Biochemist: The target is a DNA-binding helix-turn-helix protein from Providencia.

Target sequence: MNNNHTISEIIGHKIKFIRERKKLPLQEVADAVGIDEMQQIRYEKGQSRIPIDKLKQYADYFGINMVTFFIFTEVEKKKIREHVKKTEKFIS

Starting minibinder: MSKAERRREIRIRANYVKELAKGLRKRRAQGLGEDENTKLLREVILEIVEEDLASPDIAPDTRAYLERVRREFGYPQ

A model of the two together, with the target as the first chain:
């Protein structure tokens, strides 16, 4: 269970949830943390490990404490589990 | 990346570990030690600590700090 790939997917989905809730375009969030739009997409899908330095940049941009990325509501947990299942089923 | 840059980055990450550890201690003090989110936070902290403790470039004071964090939150051997 303690898999870096799985943690990356969970954090990436949290970033996507926050961006969508704030109604921010992908390009705006990517610009704020100094990456291109494709890398932002890869992070949100959990396809690349997000370094903790970058996670801090997201936290500062969103105006939240970095700990927030590891605190999930039950709704968020359900959505993340569903996306992880879909990704694993498609790949396998 | 130079040796000096790697040492600086490890020190910066140790400051982030400090922030996360403060959050973990707060959640434990609130009676949330068995909560799924608290366990995830602990796992993330230890992952960063173990990765950086393995680096040959880590400074002695940073090593000492991360070893204390590992002792505080680590799994029993």
């Amino acid at each position: 269970m303690n898999n870096n790939h799985t943690i990356s997917e969970i954090i990436g989905h949290k970033i996507k949830f926050i961006r969508e809730r704030k109604k921010l375009p992908l390009q705006e969030v990517a610009d704020a943390v100094g990456i291109d739009e494709m890398q932002q997409i890869r992070y949100e899908k959990g396809q690349s490990r997000i370094p903790i330095d970058k996670l801090k940049q997201y936290a500062d941009y969103f105006g939240i404490n970095m700990v927030t990325f590891f605190i999930f509501t039950e709704v968020e947990k359900k959505k993340i589990r569903e996306h992880v299942k879909k990704t694993e089923k498609f790949i396998s | 990346m130079s040796k000096a840059e790697r040492r600086r980055e490890i020190r910066i990450r140790a400051n982030y570990v400090k922030e996360l550890a403060k959050g973990l201690r707060k959640r434990r003090a609130q009676g949330l030690g068995e909560d799924e989110n608290t366990k995830l936070l602990r796992e993330v902290i230890l992952e960063i600590v173990e990765e950086d403790l393995a680096s040959p470039d880590i400074a002695p004071d940073t090593r000492a700090y991360l070893e204390r964090v590992r002792r505080e939150f680590g799994y029993p051997q």

Structural biologist: Every structure and outcome here comes from computer prediction, not from measurement.

Biochemist: What does E36P do in the binder's second helix?

Structural biologist: Predicted binding is essentially unchanged. E36 forms salt bridges with the target's K77 and R81, whereas proline only grazes target I91. The contacts don't explain why losing those bridges costs so little.

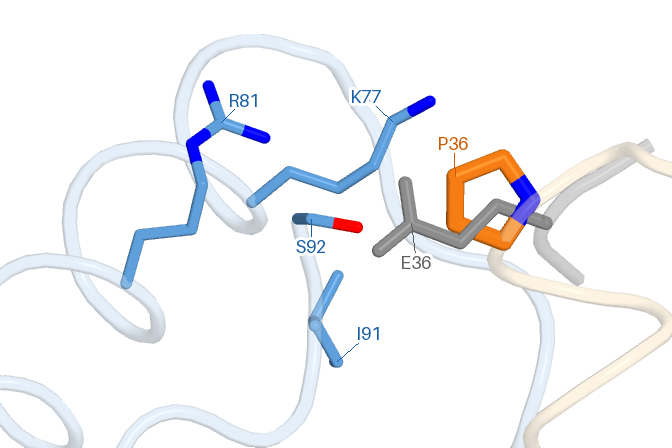
Binder change E36P near target K77, R81 and I91, with the old side chain gray, the new one orange and target residues blue. The close-ups each come from a single predicted structure, whose polar contacts are dashed; the description keeps to bonds found in a majority of the models.

Biochemist: And E19L, in the first helix?

Structural biologist: That is expected to be a weaker binder. E19 pairs with target K56 and rests against M66. Leucine cannot form that salt bridge, which may be the problem, but this candidate's placement is too uncertain to describe its contacts.

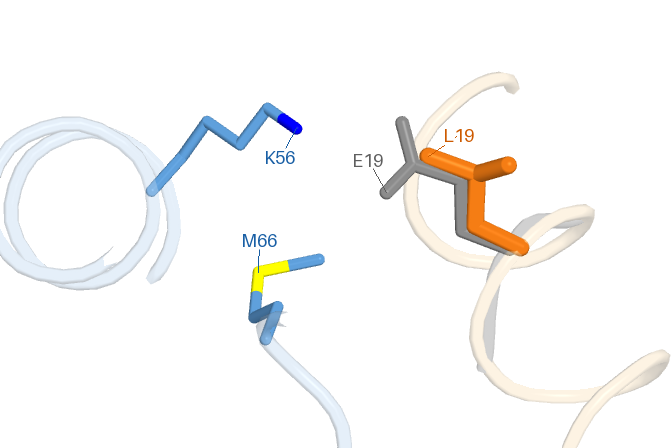
E19L laid onto the earlier design's pose, beside target K56 and M66.

Biochemist: What about E36V?

Structural biologist: Predicted affinity falls, and no reliable binding arrangement emerges. Valine gives up the pairing with target K77 and R81, but so does proline, so lost charge alone can't explain the difference.

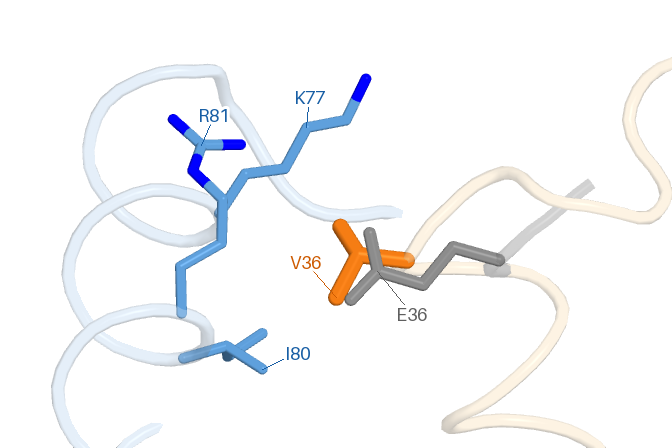
E36V with target K77, I80 and R81.

Biochemist: How does E43S fare in the second helix?

Structural biologist: It is predicted to improve binding, and becomes the working design. Neither glutamate nor serine keeps a steady contact with the target. Binder E47, a turn along the helix, now meets target I7, so the benefit may be indirect.

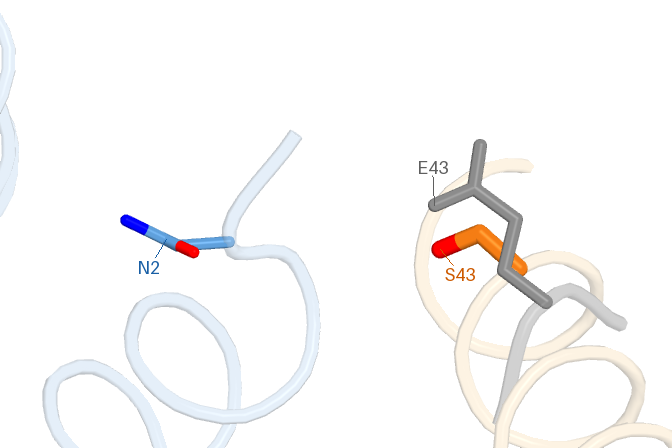
E43S with target N2.

Biochemist: With S43 in place, what does E36P do?

Structural biologist: Here it is expected to hurt. E36 loses its salt bridge to target K77, and proline makes no lasting contact. Why this matters now is unclear, but a change tolerated in one design need not be tolerated in another.

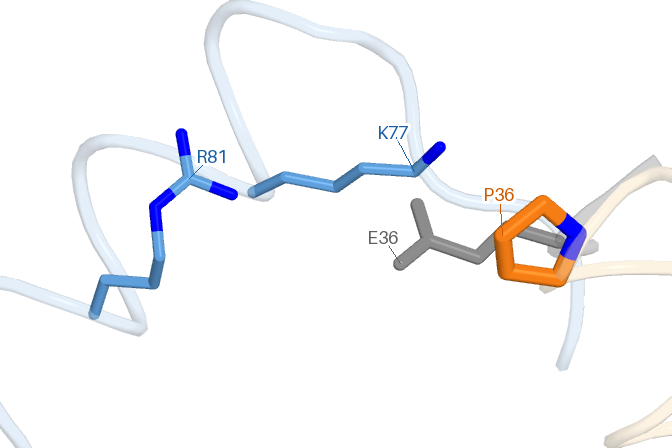
E36P with target K77 and R81.

Biochemist: Suppose we combine S43K/I48R.

Structural biologist: Predicted affinity rises sharply, and both changes are carried forward. K43 lies against target I7, where serine had no steady contact. I48 only brushed target I52, while R48 lies along R49 and hydrogen-bonds to the backbone of I50 in a target loop.

Arginine's reach and hydrogen bonding may outweigh the like charge of R49, but neither change can be credited alone. The gain comes despite binder L40 losing target I10 and binder E47 losing I7.

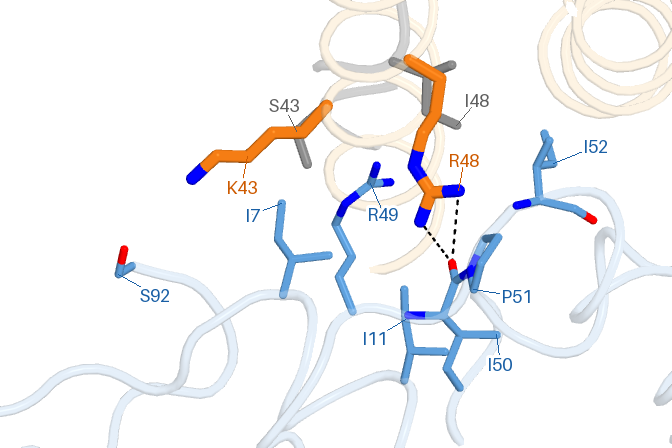
S43K/I48R with target residues including I7, R49, I50 and I52.

Biochemist: What happens with K43Y?

Structural biologist: It is a far poorer predicted binder. Tyrosine still touches target I7 and adds F90, but binder E36 loses its bridge to K77 and binder L40 comes off F70. The rigid ring may shift the helix away from contacts it already has.

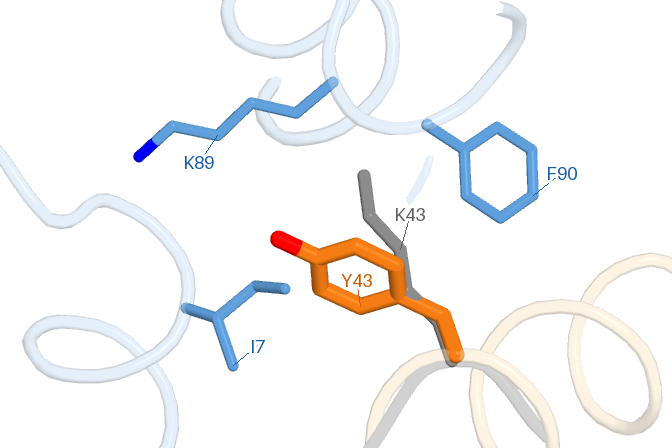
K43Y with target I7, K89 and F90, the old binder laid onto the new pose.

Biochemist: And V44F, next door?

Structural biologist: This is expected to be a stronger binder, and it becomes the working design. Valine touches target I7 and F70; phenylalanine keeps those and extends to I11, I52 and L55. The ring probably fills a hydrophobic pocket that valine leaves partly empty.

Binder N37 also gains target F70, and binder L40 gains I7 and I10. L40 loses F72, though, and the bridge from binder E36 to K77 disappears.

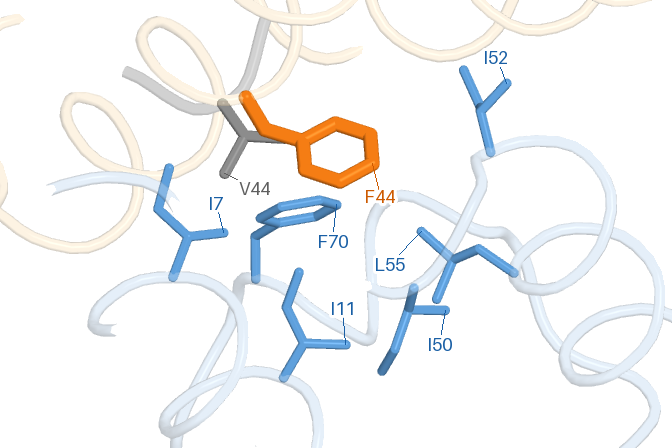
V44F among target I7, I11, I52, L55 and F70.

Biochemist: What if K43E restores the original glutamate?

Structural biologist: Predicted affinity holds steady, so K43 stays. Glutamate makes only glancing contact with target I7, while binder E36 regains K77. In this setting, the sign of the charge at binder position 43 seems to matter little.

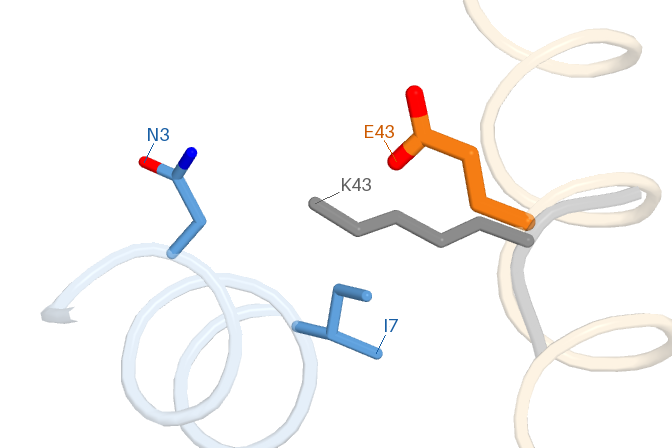
K43E with target N3 and I7.

Biochemist: How about Y16K in the first helix?

Structural biologist: There is no appreciable change in predicted binding, and Y16 stays. Tyrosine lies across target I52, D53, K56 and M66. Lysine keeps I52, K56 and M66 and forms a salt bridge with D53. Its long hydrocarbon stem and charged tip plausibly compensate for the ring.

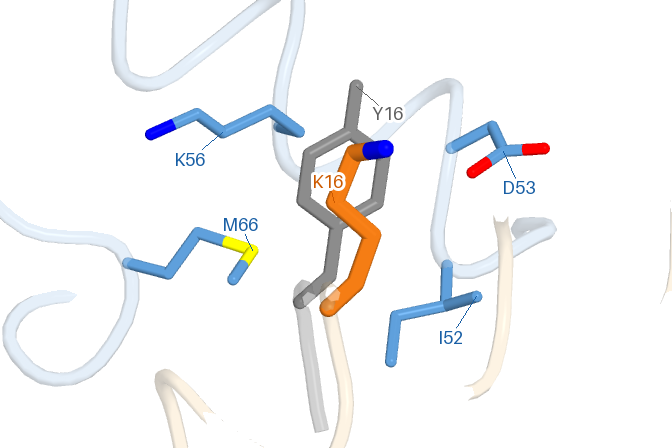
Y16K with target I52, D53, K56 and M66.

Biochemist: And Y16K/N37S together?

Structural biologist: The pair is predicted to bind about as well as the working design, and isn't adopted. K16 again bridges to target D53. In the second helix, N37 rests against target F70 and I71, whereas serine hydrogen-bonds to the backbone of F70 and F72. Binder L40 also regains F72.

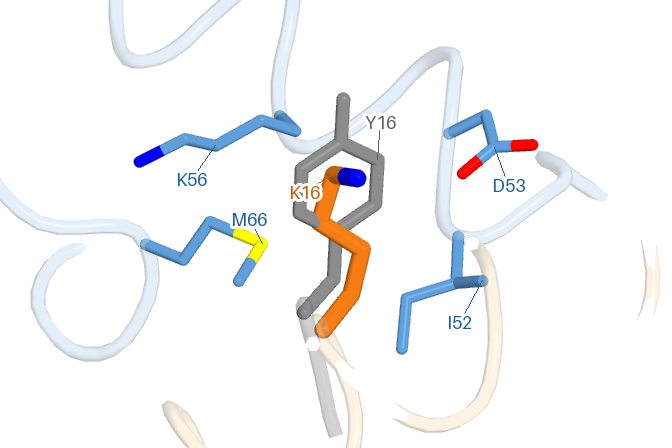
The Y16K change of this pair, with target I52, D53, K56 and M66.

Biochemist: What does N37S do alone?

Structural biologist: Predicted affinity again stays level, so N37 remains. Serine makes the same backbone hydrogen bonds and here keeps contact with target I71. Either small polar side chain seems to suit this spot, where a target helix gives way to a loop.

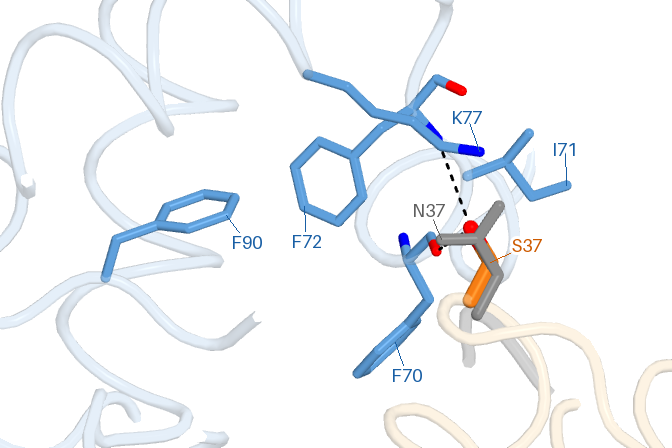
N37S with target residues including F70, I71 and F72.

Biochemist: What about K39Q in the second helix?

Structural biologist: It is expected to help, and joins the working design. Neither side chain holds a steady contact with the target. Elsewhere, binder E36 recovers K77 and binder L40 recovers F72, while binder L20 loses I52 and binder K43 loses I7. Removing a positive charge near E36 might free it to pair with the target, but that is only an inference.

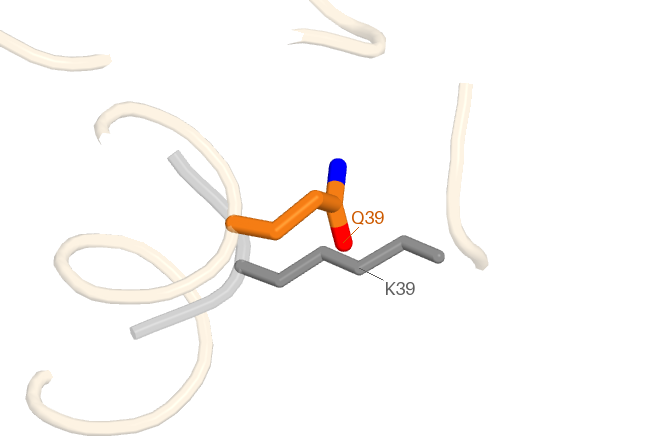
K39Q, with no target residue close enough to be drawn.

Biochemist: How does R27M turn out in the first helix?

Structural biologist: It is predicted to impair binding. Arginine lies against target I71, while methionine only skims V67. Binder L20, E36 and K43 pick up target I52, M1 and I7 respectively, apparently without compensating. Arginine's length may be what lets it cover I71.

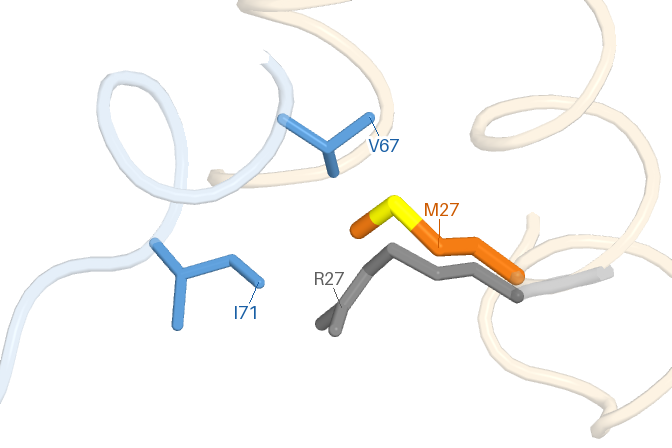
R27M with target V67 and I71.

Biochemist: And L40Y/E47G, both in the second helix?

Structural biologist: That candidate is a poorer predicted binder. L40 nestles against target I7, I10, F70 and F72; tyrosine retains only I10 and adds M1. Glycine drops E47's light contact with I7. Binder L20 trades target F70 for I52, and binder E36 loses K77. Tyrosine may fit badly and glycine may loosen the helix, but their effects can't be separated.

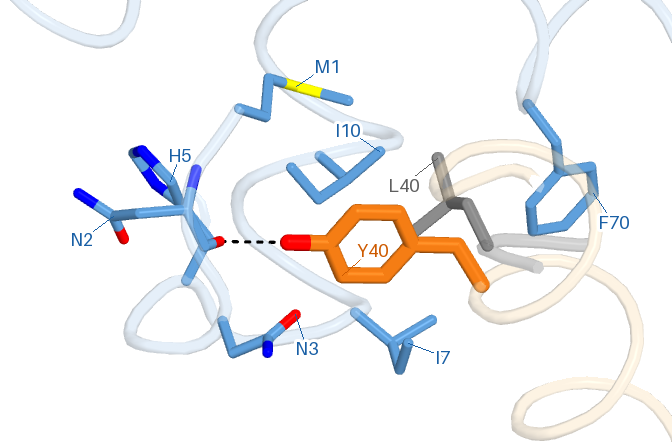
The L40Y change of this pair, with target residues including M1, I7, I10 and F70.

Biochemist: What does V17G do in the first helix?

Structural biologist: Predicted affinity falls steeply. Valine and glycine both make only marginal contact with target I52, so direct contact doesn't explain it. Binder Y16 loses M66 and binder L40 loses F72, while binder E19 gains hydrogen bonds to target N65 and the M66 backbone. Glycine favors helices poorly and removes a side chain, so it may undermine the support for neighboring interface residues.

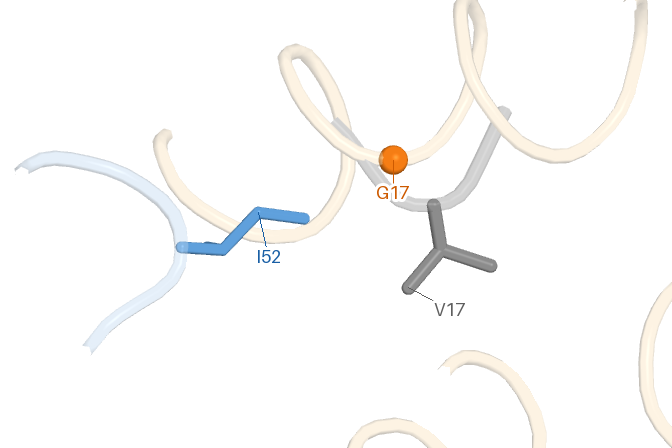
V17G with target I52.

Biochemist: Which design comes out best overall?

Structural biologist: The one carrying K39Q/E43K/V44F/I48R. It is expected to be a much stronger binder than the start, and its interface is predicted with confidence.

Final sequence: MSKAERRREIRIRANYVKELAKGLRKRRAQGLGEDENTQLLRKFILERVEEDLASPDIAPDTRAYLERVRREFGYPQ

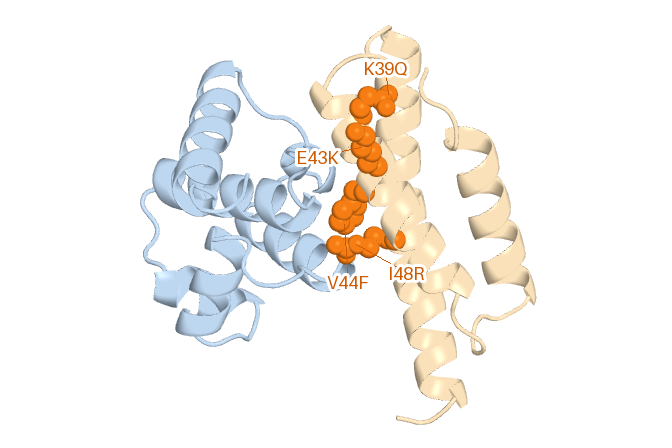
The final complex, with the target pale blue, the binder pale orange and side chains that differ from the start as orange spheres.

Biochemist: So what does this target want from a binder?

Structural biologist: The predictions favor a hydrophobic center with polar partners around it. Binder position 44 wants a large nonpolar side chain, here phenylalanine, against target I7, I11, I52, L55 and F70. Binder leucines 20, 40 and 41 gather around target F70.

At the edges, the predictions favor keeping binder E19 for target K56, binder E36 for K77, and binder R27 for I71. Binder R48 reaches the target's I50 backbone, though its benefit is seen only together with K43. Binder R13 on target I52 and binder E51 paired with target R49 persist, but are untested.

There is some freedom on the binder: tyrosine or lysine at 16, asparagine or serine at 37, and lysine or glutamate at 43. Glutamine is favored over lysine at 39, despite making no steady contact.

The predictions argue against tyrosine at 43, glycine at 17, leucine at 19, methionine at 27, valine or proline at 36, and the L40Y/E47G pair. Bulk is favored where the target appears to have a pocket for it, and even residues that hardly touch the target can shape predicted binding.